# Editing a nanobody against a nucleotidyltransferase domain-containing protein

Target, from the Bacteroidota/Chlorobiota group: MVKRHNRAILIAKKYIDHLRKNNIKVEKAYLYGSYANGRAHKDSDIDIVVVSSEFKGSRYDESVRLAKLRRPINLHISPLAYNPKDFTKQNLIPYEAMTNGIRIA

Starting nanobody binder, numbered sequentially rather than by an antibody scheme: QVQLVESGGGLVQPGRSLRLSCAASGYTISTEYVAWYRQAPGKQRELVASIFPNGKGKYADSVKGRFTISRDNGKNTVYLQMNSLKPEDTAVYYCNVVVYNYWGQGTQVTVSS

The predicted pose of the binder on its target:
């Protein structure tokens, strides 16, 4: 379904814009997972990695903060926060995002 | 300066084929999500096909089985092969690189007897 995947990518971009309006400095962002490889279903999560040097707390806490900001956009968004120092191919999710992901910021 | 240039359009008879090209300059599109849209006069622009970083193509139902999207990373170009063309395929075709919201100028495809 070309329409489903294209819509999810546009929703992801809208979410990044919303993060920026809420004073989050988004340096890079990737869509990864099933929406990035064309295998998504209607119930699939929209998996997004957000990279910012401002994410200095735990990944869990920063990701929860990002998740709270999804509500006016789309509840299927599954955000994951990375500081640039941890956003390397030595880590599983960054590797997947950089290798097979769709860059959205 | 980033540019996308569509080409390969023309006037063809029903049942014929055309191959559209979307050539990028000013940056590399080899791993980008790229979409082809079309717009007929007086109609909304509609999504036709897209290509994912892994090379997978997805298609609107109206063109599935007739159109094939592909890319040549060596030429920094995405293609739309359009077979079994119908009068309903008449439109201006645009390519779009979603991450940067880059659009080309479009190329006209006219399918008429």
């Amino acid at each position: 379904m070309v329409k489903r995947h294209n819509r999810a990518i546009l929703i992801a971009k809208k979410y990044i814009d919303h993060l920026r309006k809420n004073n989050i400095k988004v340096e890079k962002a990737y869509l990864y997972g099933s929406y990035a490889n064309g295998r998504a279903h209607k119930d699939s999560d929209i998996d997004i990695v957000v990279v910012s040097s401002e994410f200095k707390g735990s990944r869990y806490d920063e990701s929860v903060r990002l998740a709270k900001l999804r509500r006016p956009i789309n509840l299927h968004i599954s955000p994951l926060a990375y500081n640039p120092k941890d956003f390397t191919k030595q880590n599983l999710i960054p590797y997947e995002a950089m290798t097979n992901g769709i860059r959205i910021a | 300066q980033v540019q996308l240039v569509e080409s390969g359009g023309g006037l063809v008879q029903p049942g014929r084929s055309l191959r559209l090209s979307c050539a990028a300059s000013g940056y590399t599109i080899s791993t980008e999500y790229v979409a082809w849209y079309r717009q007929a006069p007086g109609k909304q622009r509609e999504l036709v096909a897209s290509i994912f970083p892994n090379g997978k193509g997805k298609y609107a139902d109206s063109v599935k089985g007739r159109f094939t999207i592909s890319r040549d990373n060596g030429k920094n170009t995405v293609y739309l092969q359009m077979n079994s063309l119908k009068p309903e395929d008449t439109a201006v075709y645009y390519c779009n690189v979603v991450v940067y919201n880059y659009w080309g100028q479009g190329t006209q495809v006219t399918v008429s007897s």

All structures and binding changes here are computational predictions, not observations.

## 1. P53S

Problem: In the binder's CDR2 loop, Pro53 rests against target Ile102. What happens with serine there?

Solution: The mutant underperforms the starting design by a wide margin in silico and has no reliable bound pose. Polar, flexible serine probably sacrifices both nonpolar contact and the loop shape that proline enforces.

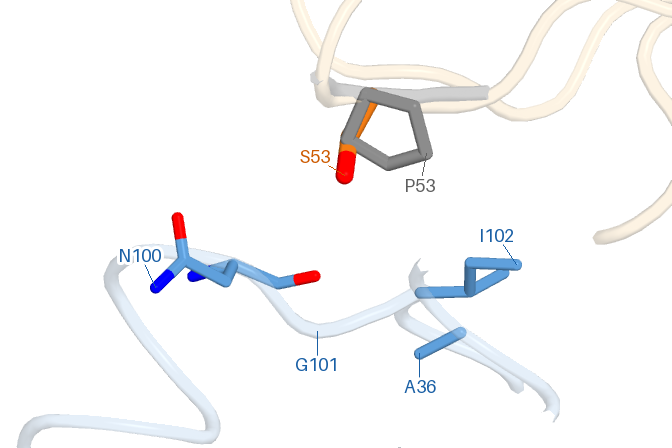
P53S overlaid on the earlier pose near target Ile102, with the old side chain gray, the new one orange and target residues blue. Each close-up shows one of several predicted models, with close polar atoms joined by dashes; the text follows the consensus of the predictions, so the two can differ.

## 2. V98I

Problem: Binder Val98, in CDR3, touches target Ile9, and its backbone hydrogen-bonds to target Lys13. How does the slightly larger isoleucine fare?

Solution: The edit is computed to be unfavorable, and the binder's placement becomes uncertain. There may be no room for another carbon against this target helix.

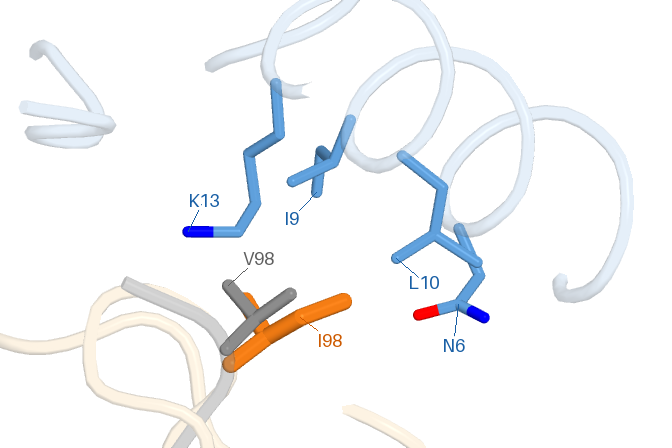
V98I with target Asn6, Ile9, Leu10 and Lys13.

## 3. A35R

Problem: Ala35, in the binder's CDR1, only grazes target Asn6. What does arginine do here?

Solution: It underperforms badly in silico, with no dependable pose. A long, charged side chain probably crowds the helix carrying Asn6.

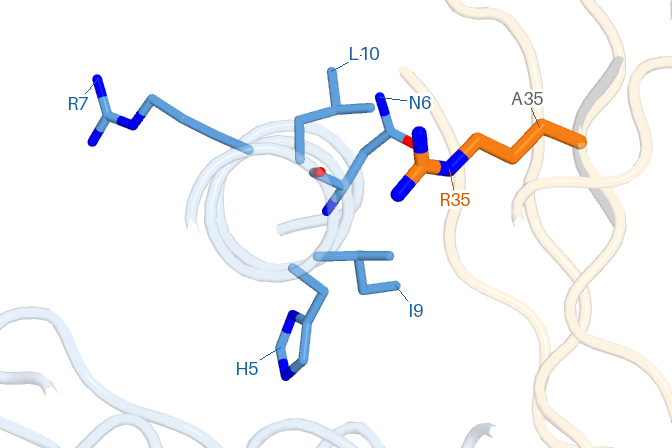
A35R overlaid on the earlier pose near target Asn6, Arg7 and Ile9.

## 4. Y33V

Problem: Binder Tyr33, in CDR1, hydrogen-bonds to target Asn6 and lies against Asn6, Ile9 and Ile102. What follows a change to valine?

Solution: This edit is computed to be strongly unfavorable, and no convincing complex emerges. Valine is likely too short to bridge the target's helix and the strand bearing Ile102.

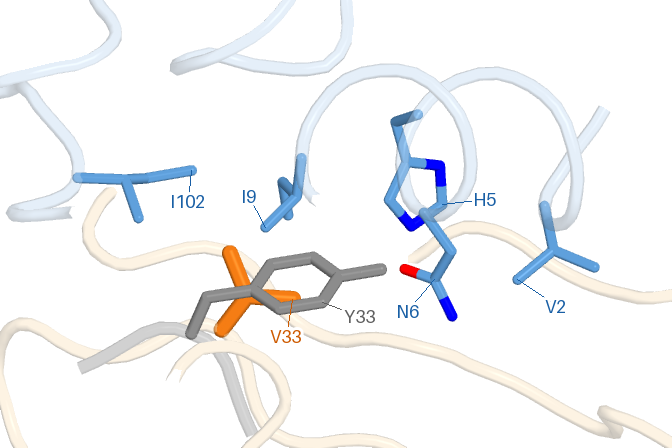
Y33V with target Asn6, Ile9 and Ile102.

## 5. P53Y

Problem: How does tyrosine compare with binder Pro53, the neighbor of target Ile102?

Solution: The mutant falls far short of the running best in silico and lacks a trustworthy pose. As with serine, losing proline's compact, rigid ring may be the cause.

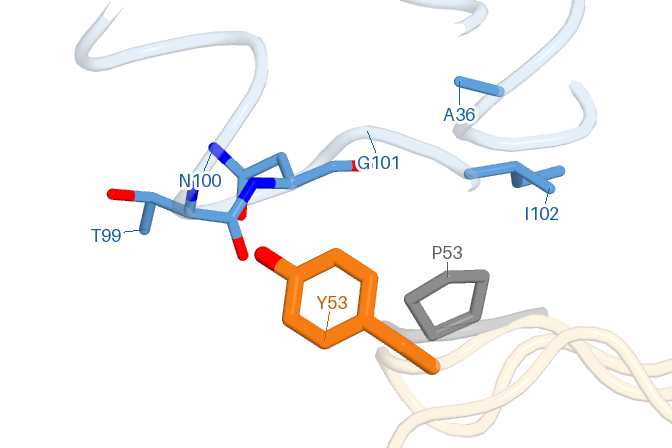
P53Y overlaid on the earlier pose near target Asn100, Gly101 and Ile102.

## 6. F52I

Problem: Binder Phe52, in CDR2, nestles among target His5, Ala36, Asn37, Gly38 and Ile102. What is the effect of isoleucine?

Solution: The edit is computed to be highly unfavorable, leaving the pose unresolved. A branched chain presumably cannot cover this patch as a flat ring does.

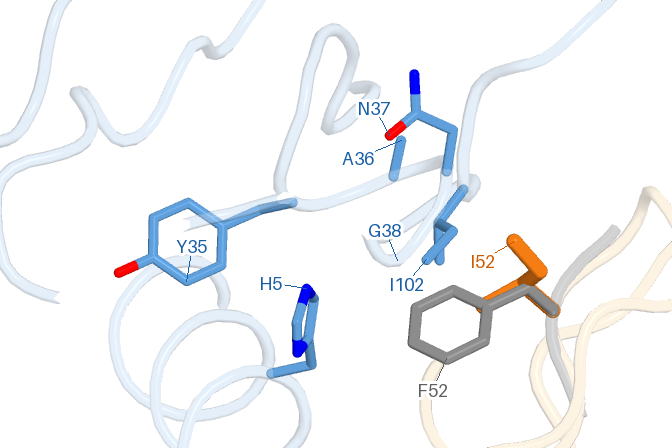
F52I overlaid on the earlier pose near target His5, Ala36, Asn37 and Gly38.

## 7. K58A

Problem: Binder Lys58, in CDR2, touches target Val2 and Gly38 and hydrogen-bonds to the Gly38 backbone. What if it is shortened to alanine?

Solution: The mutant outperforms in silico and becomes the running best. Ala58 keeps only the Val2 contact, and binder Phe52 loses touch with target Ile102. These losses do not explain the gain, though shedding a flexible, positive side chain near the target's basic N-terminal region may help.

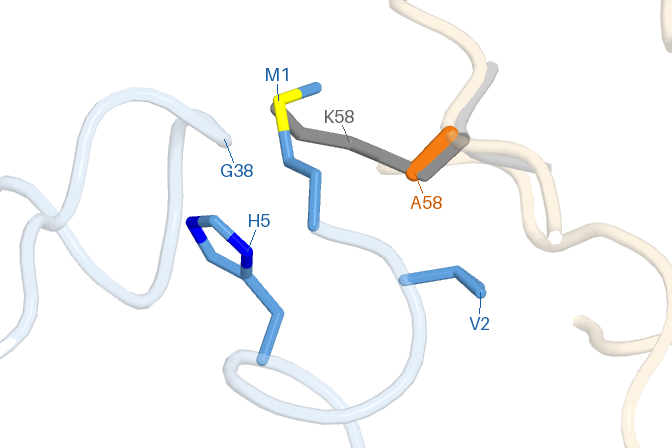
K58A with target Met1, Val2, His5 and Gly38.

## 8. N101D

Problem: With K58A carried forward, binder Asn101 in CDR3 just brushes target Lys13. How does negatively charged aspartate fare?

Solution: It is computed to be unfavorable. Asp101 forms no salt bridge or other lasting target contact. Binder Val98 picks up target Asn6, binder Val99 settles against target Lys13, and binder Lys56 is no longer close to the like-charged target Arg39. None of this accounts for the decline.

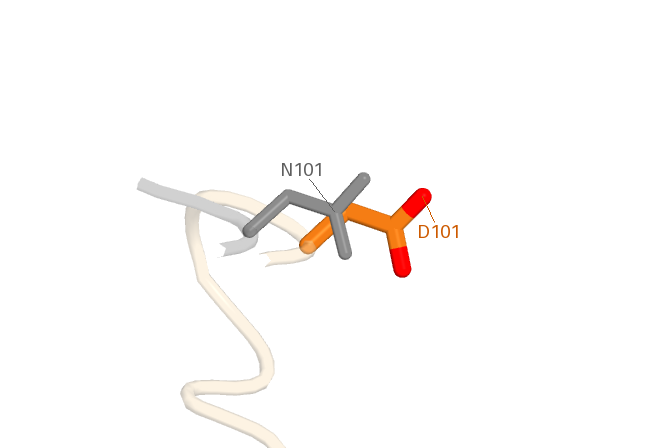
N101D, with no target residue near enough to draw.

## 9. Y33F

Problem: In the running best, binder Tyr33 leans on target Asn6, Ile9 and Ile102. What happens when phenylalanine replaces it, removing the hydroxyl?

Solution: The mutant underperforms in silico. Phe33 keeps all three contacts, binder Val98 gains one with target Ile9, and binder Lys56 draws away from target Gly38 and Arg39. The hydroxyl may matter alongside the ring's bulk, since Tyr33 hydrogen-bonds to Asn6 in some of the models.

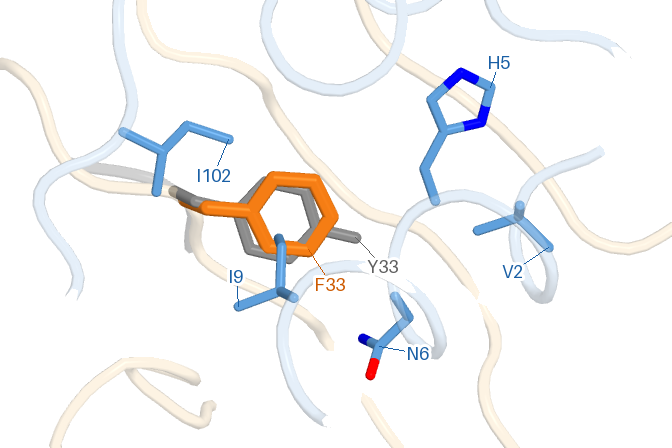
Y33F with target Asn6, Ile9 and Ile102.

## 10. Y100F

Problem: Binder Tyr100, in CDR3, hydrogen-bonds to target Arg103. What does phenylalanine do at this position?

Solution: The edit is computed to be roughly neutral and is not kept. Phe100 has no persistent target contact, while binder Tyr33 gains a hydrogen bond to target Asn6 and binder Val98 meets target Ile9. The bond to Arg103 seems dispensable, or its loss is offset.

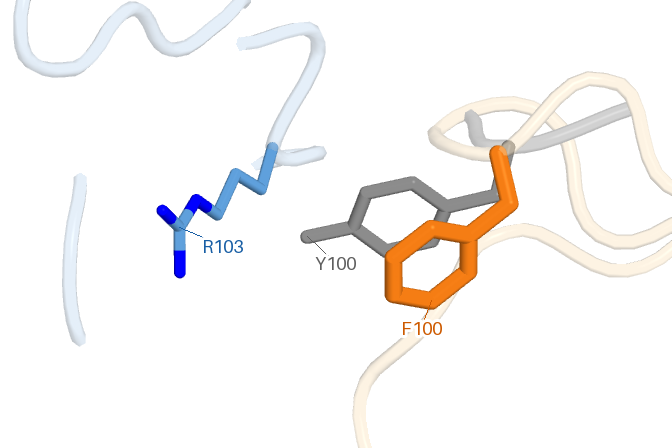
Y100F with target Arg103.

## 11. V99E

Problem: Binder Val99, in CDR3, sits against target Arg103 and Ile104, and its backbone hydrogen-bonds to target Lys13. How does glutamate do among these neighbors?

Solution: It underperforms severely in silico, and the binder finds no reliable position. Despite the positive residues nearby, the site seems to need a nonpolar group against Ile104.

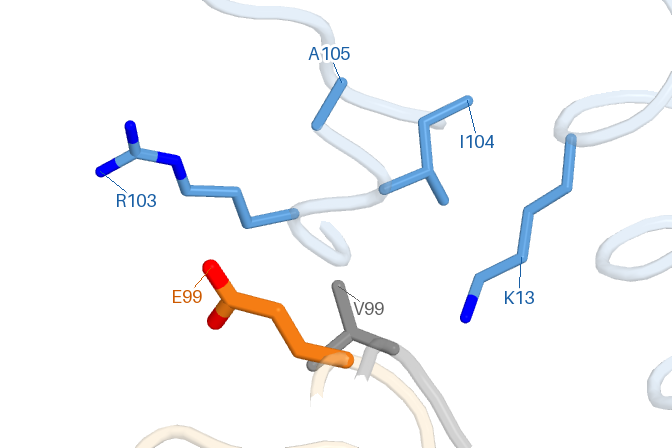
V99E with target Lys13, Arg103 and Ile104.

## 12. P53H

Problem: What if histidine takes the place of binder Pro53 beside target Ile102?

Solution: The result is computed to be unfavorable. His53 contacts target Asn100 instead of Ile102, and binder Lys56 is no longer near target Arg39. The new contact apparently cannot make up for proline's fit and rigidity.

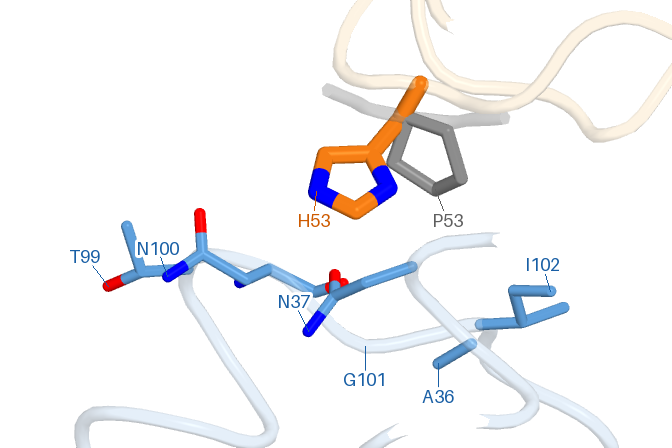
P53H with target Asn100, Gly101 and Ile102.

## 13. Y33H

Problem: Histidine, like tyrosine, is aromatic and can form hydrogen bonds. How does it compare with binder Tyr33 against target Asn6, Ile9 and Ile102?

Solution: In silico, the mutant underperforms heavily and yields no credible pose. The smaller, more polar ring probably suits the two isoleucines poorly and lacks tyrosine's reach.

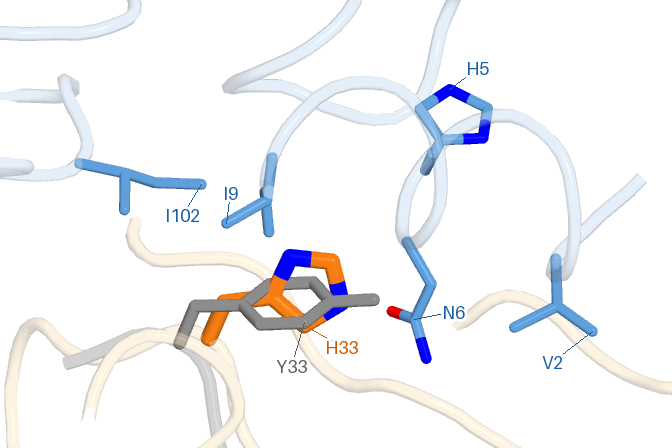
Y33H with target Asn6, Ile9 and Ile102.

## 14. K56G

Problem: Binder Lys56, in CDR2, touches target Gly38 and lies near target Arg39, which is also positive. What comes of changing it to glycine?

Solution: The edit is computed to be favorable and joins K58A in the running best. Gly56 makes no consistent target contact. Relief from charge repulsion plausibly outweighs the lost contact with Gly38, and glycine may also ease the loop's turn.

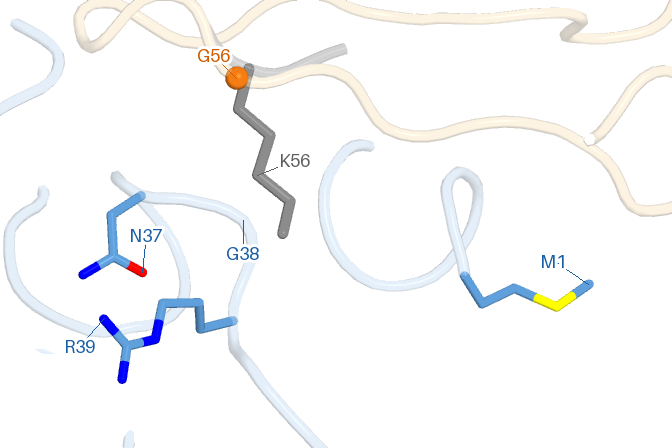
K56G with target Asn37, Gly38 and Arg39.

## 15. V99D

Problem: Binder Val99 now contacts target Ile104 and retains its backbone hydrogen bond to target Lys13. What is the effect of aspartate, a shorter acid than glutamate?

Solution: The mutant greatly underperforms the running best in silico, with no well-defined pose. Both acids give the same result, suggesting that the trouble is charge against Ile104 rather than side-chain length.

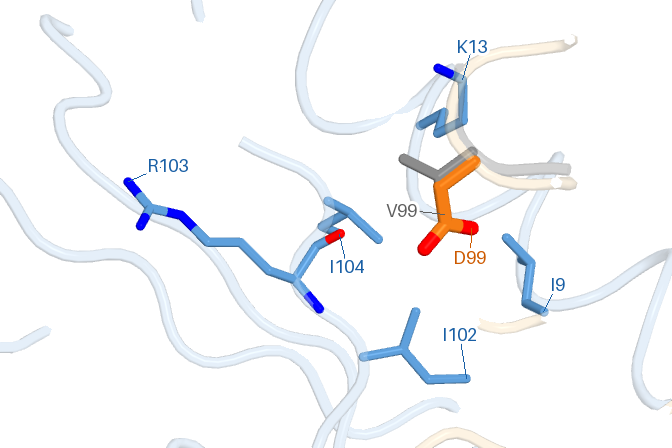
V99D overlaid on the earlier pose near target Lys13, Arg103 and Ile104.

## 16. F52M

Problem: In the running best, binder Phe52 covers target His5, Ala36, Asn37 and Gly38. How does flexible, nonpolar methionine fare?

Solution: This edit is computed to be very unfavorable. Met52 reaches only His5, giving up the other three contacts. Together with the isoleucine mutant, this suggests that the patch needs a broad ring as well as hydrophobicity.

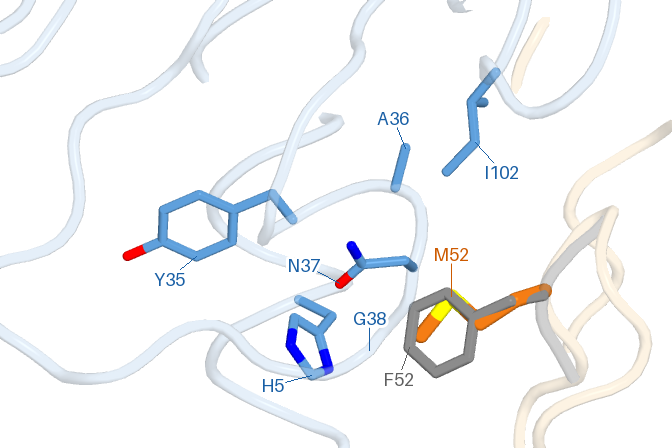
F52M with target His5, Ala36, Asn37 and Gly38.

## 17. Y100R

Problem: At this stage, binder Tyr100 makes only glancing contact with target Lys13. What happens with arginine?

Solution: The mutant outperforms in silico, so Y100R joins K58A and K56G in the running best. Arg100 has no stable target contact, leaving the gain unexplained by the interface. An indirect effect on CDR3 is possible.

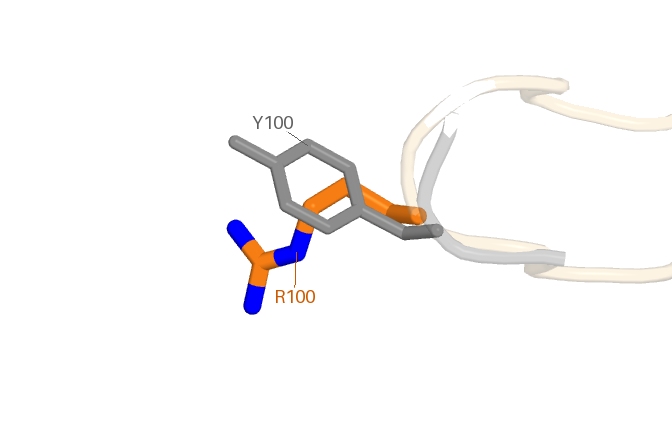
Y100R, with no target residue near enough to draw.

## 18. P53A

Problem: Binder Pro53 still rests on target Ile102. How does small, nonpolar alanine compare?

Solution: Alanine is computed to be unfavorable. It loses Ile102 and merely skims target Ala36, Asn100 and Gly101. With small, large, polar and nonpolar replacements all falling behind, proline's ring itself seems to matter.

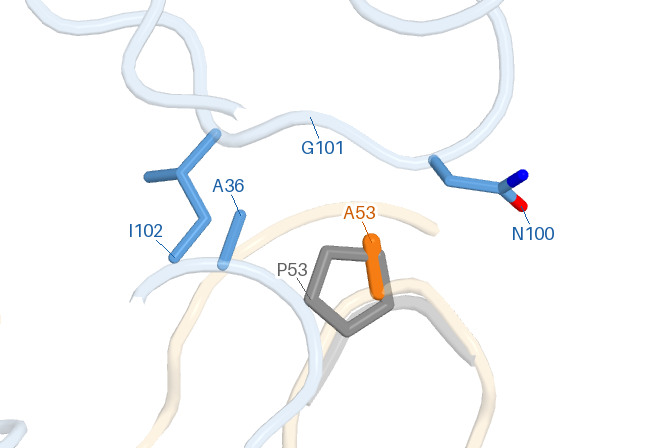
P53A with target Ala36, Asn100, Gly101 and Ile102.

## 19. S50A

Problem: Binder Ser50, in CDR2, lightly touches target Val2. What does alanine, which lacks the hydroxyl, do here?

Solution: The mutant underperforms by a large margin in silico, and its pose is uncertain. So faint a contact does not explain this, but the hydroxyl may help organize the nanobody's own binding surface.

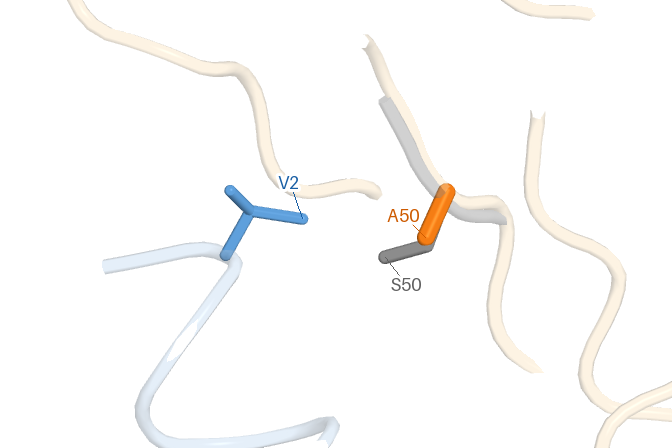
S50A overlaid on the earlier pose near target Val2.

## What the target wants from a binder

The best design overall carries K56G, K58A and Y100R. It far outperforms the starting design in silico, and its interface is predicted with moderate confidence.

Final sequence: QVQLVESGGGLVQPGRSLRLSCAASGYTISTEYVAWYRQAPGKQRELVASIFPNGGGAYADSVKGRFTISRDNGKNTVYLQMNSLKPEDTAVYYCNVVVRNYWGQGTQVTVSS

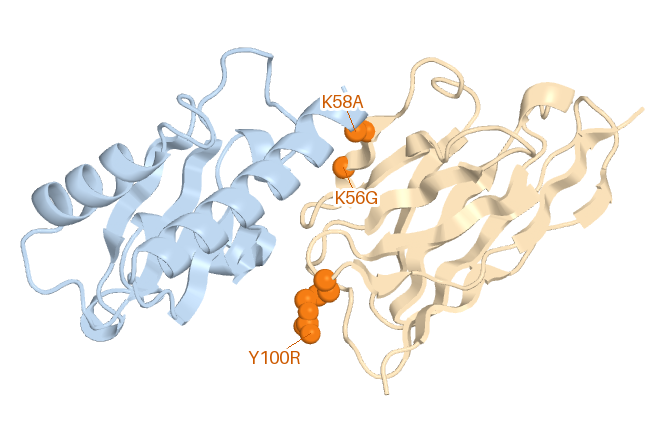
The final complex, with the target pale blue, the binder pale orange and the side chains that differ from the start as orange spheres.

The predictions favor keeping the central contacts. Binder position 33 does best with tyrosine, which spans target Asn6, Ile9 and Ile102 and hydrogen-bonds to the Asn6 backbone. Position 52 favors phenylalanine's flat ring over target His5 and Ala36 to Gly38, and position 53 favors proline against target Ile102. In CDR3, compact, nonpolar valines suit position 98, against target Ile9, and position 99, which meets target Ile104 and hydrogen-bonds through its backbone to target Lys13.

Other modelled contacts are untested by edits. Binder Tyr37 hydrogen-bonds to target Asn6, binder Leu47 lies against target Val2, Lys3 and Asn6, and binder Asn54 hydrogen-bonds to the backbone of target Asn37.

Around these, the predictions favor small, uncharged residues over lysine at binder positions 56 and 58, near target Val2, Gly38 and Arg39. They also favor serine at 50 and, for unclear reasons, arginine at 100. They argue against shrinking the aromatic residues at 33 and 52, replacing Pro53, adding bulk at 35 or 98, and placing acids at 99 or 101, even with positive target residues nearby.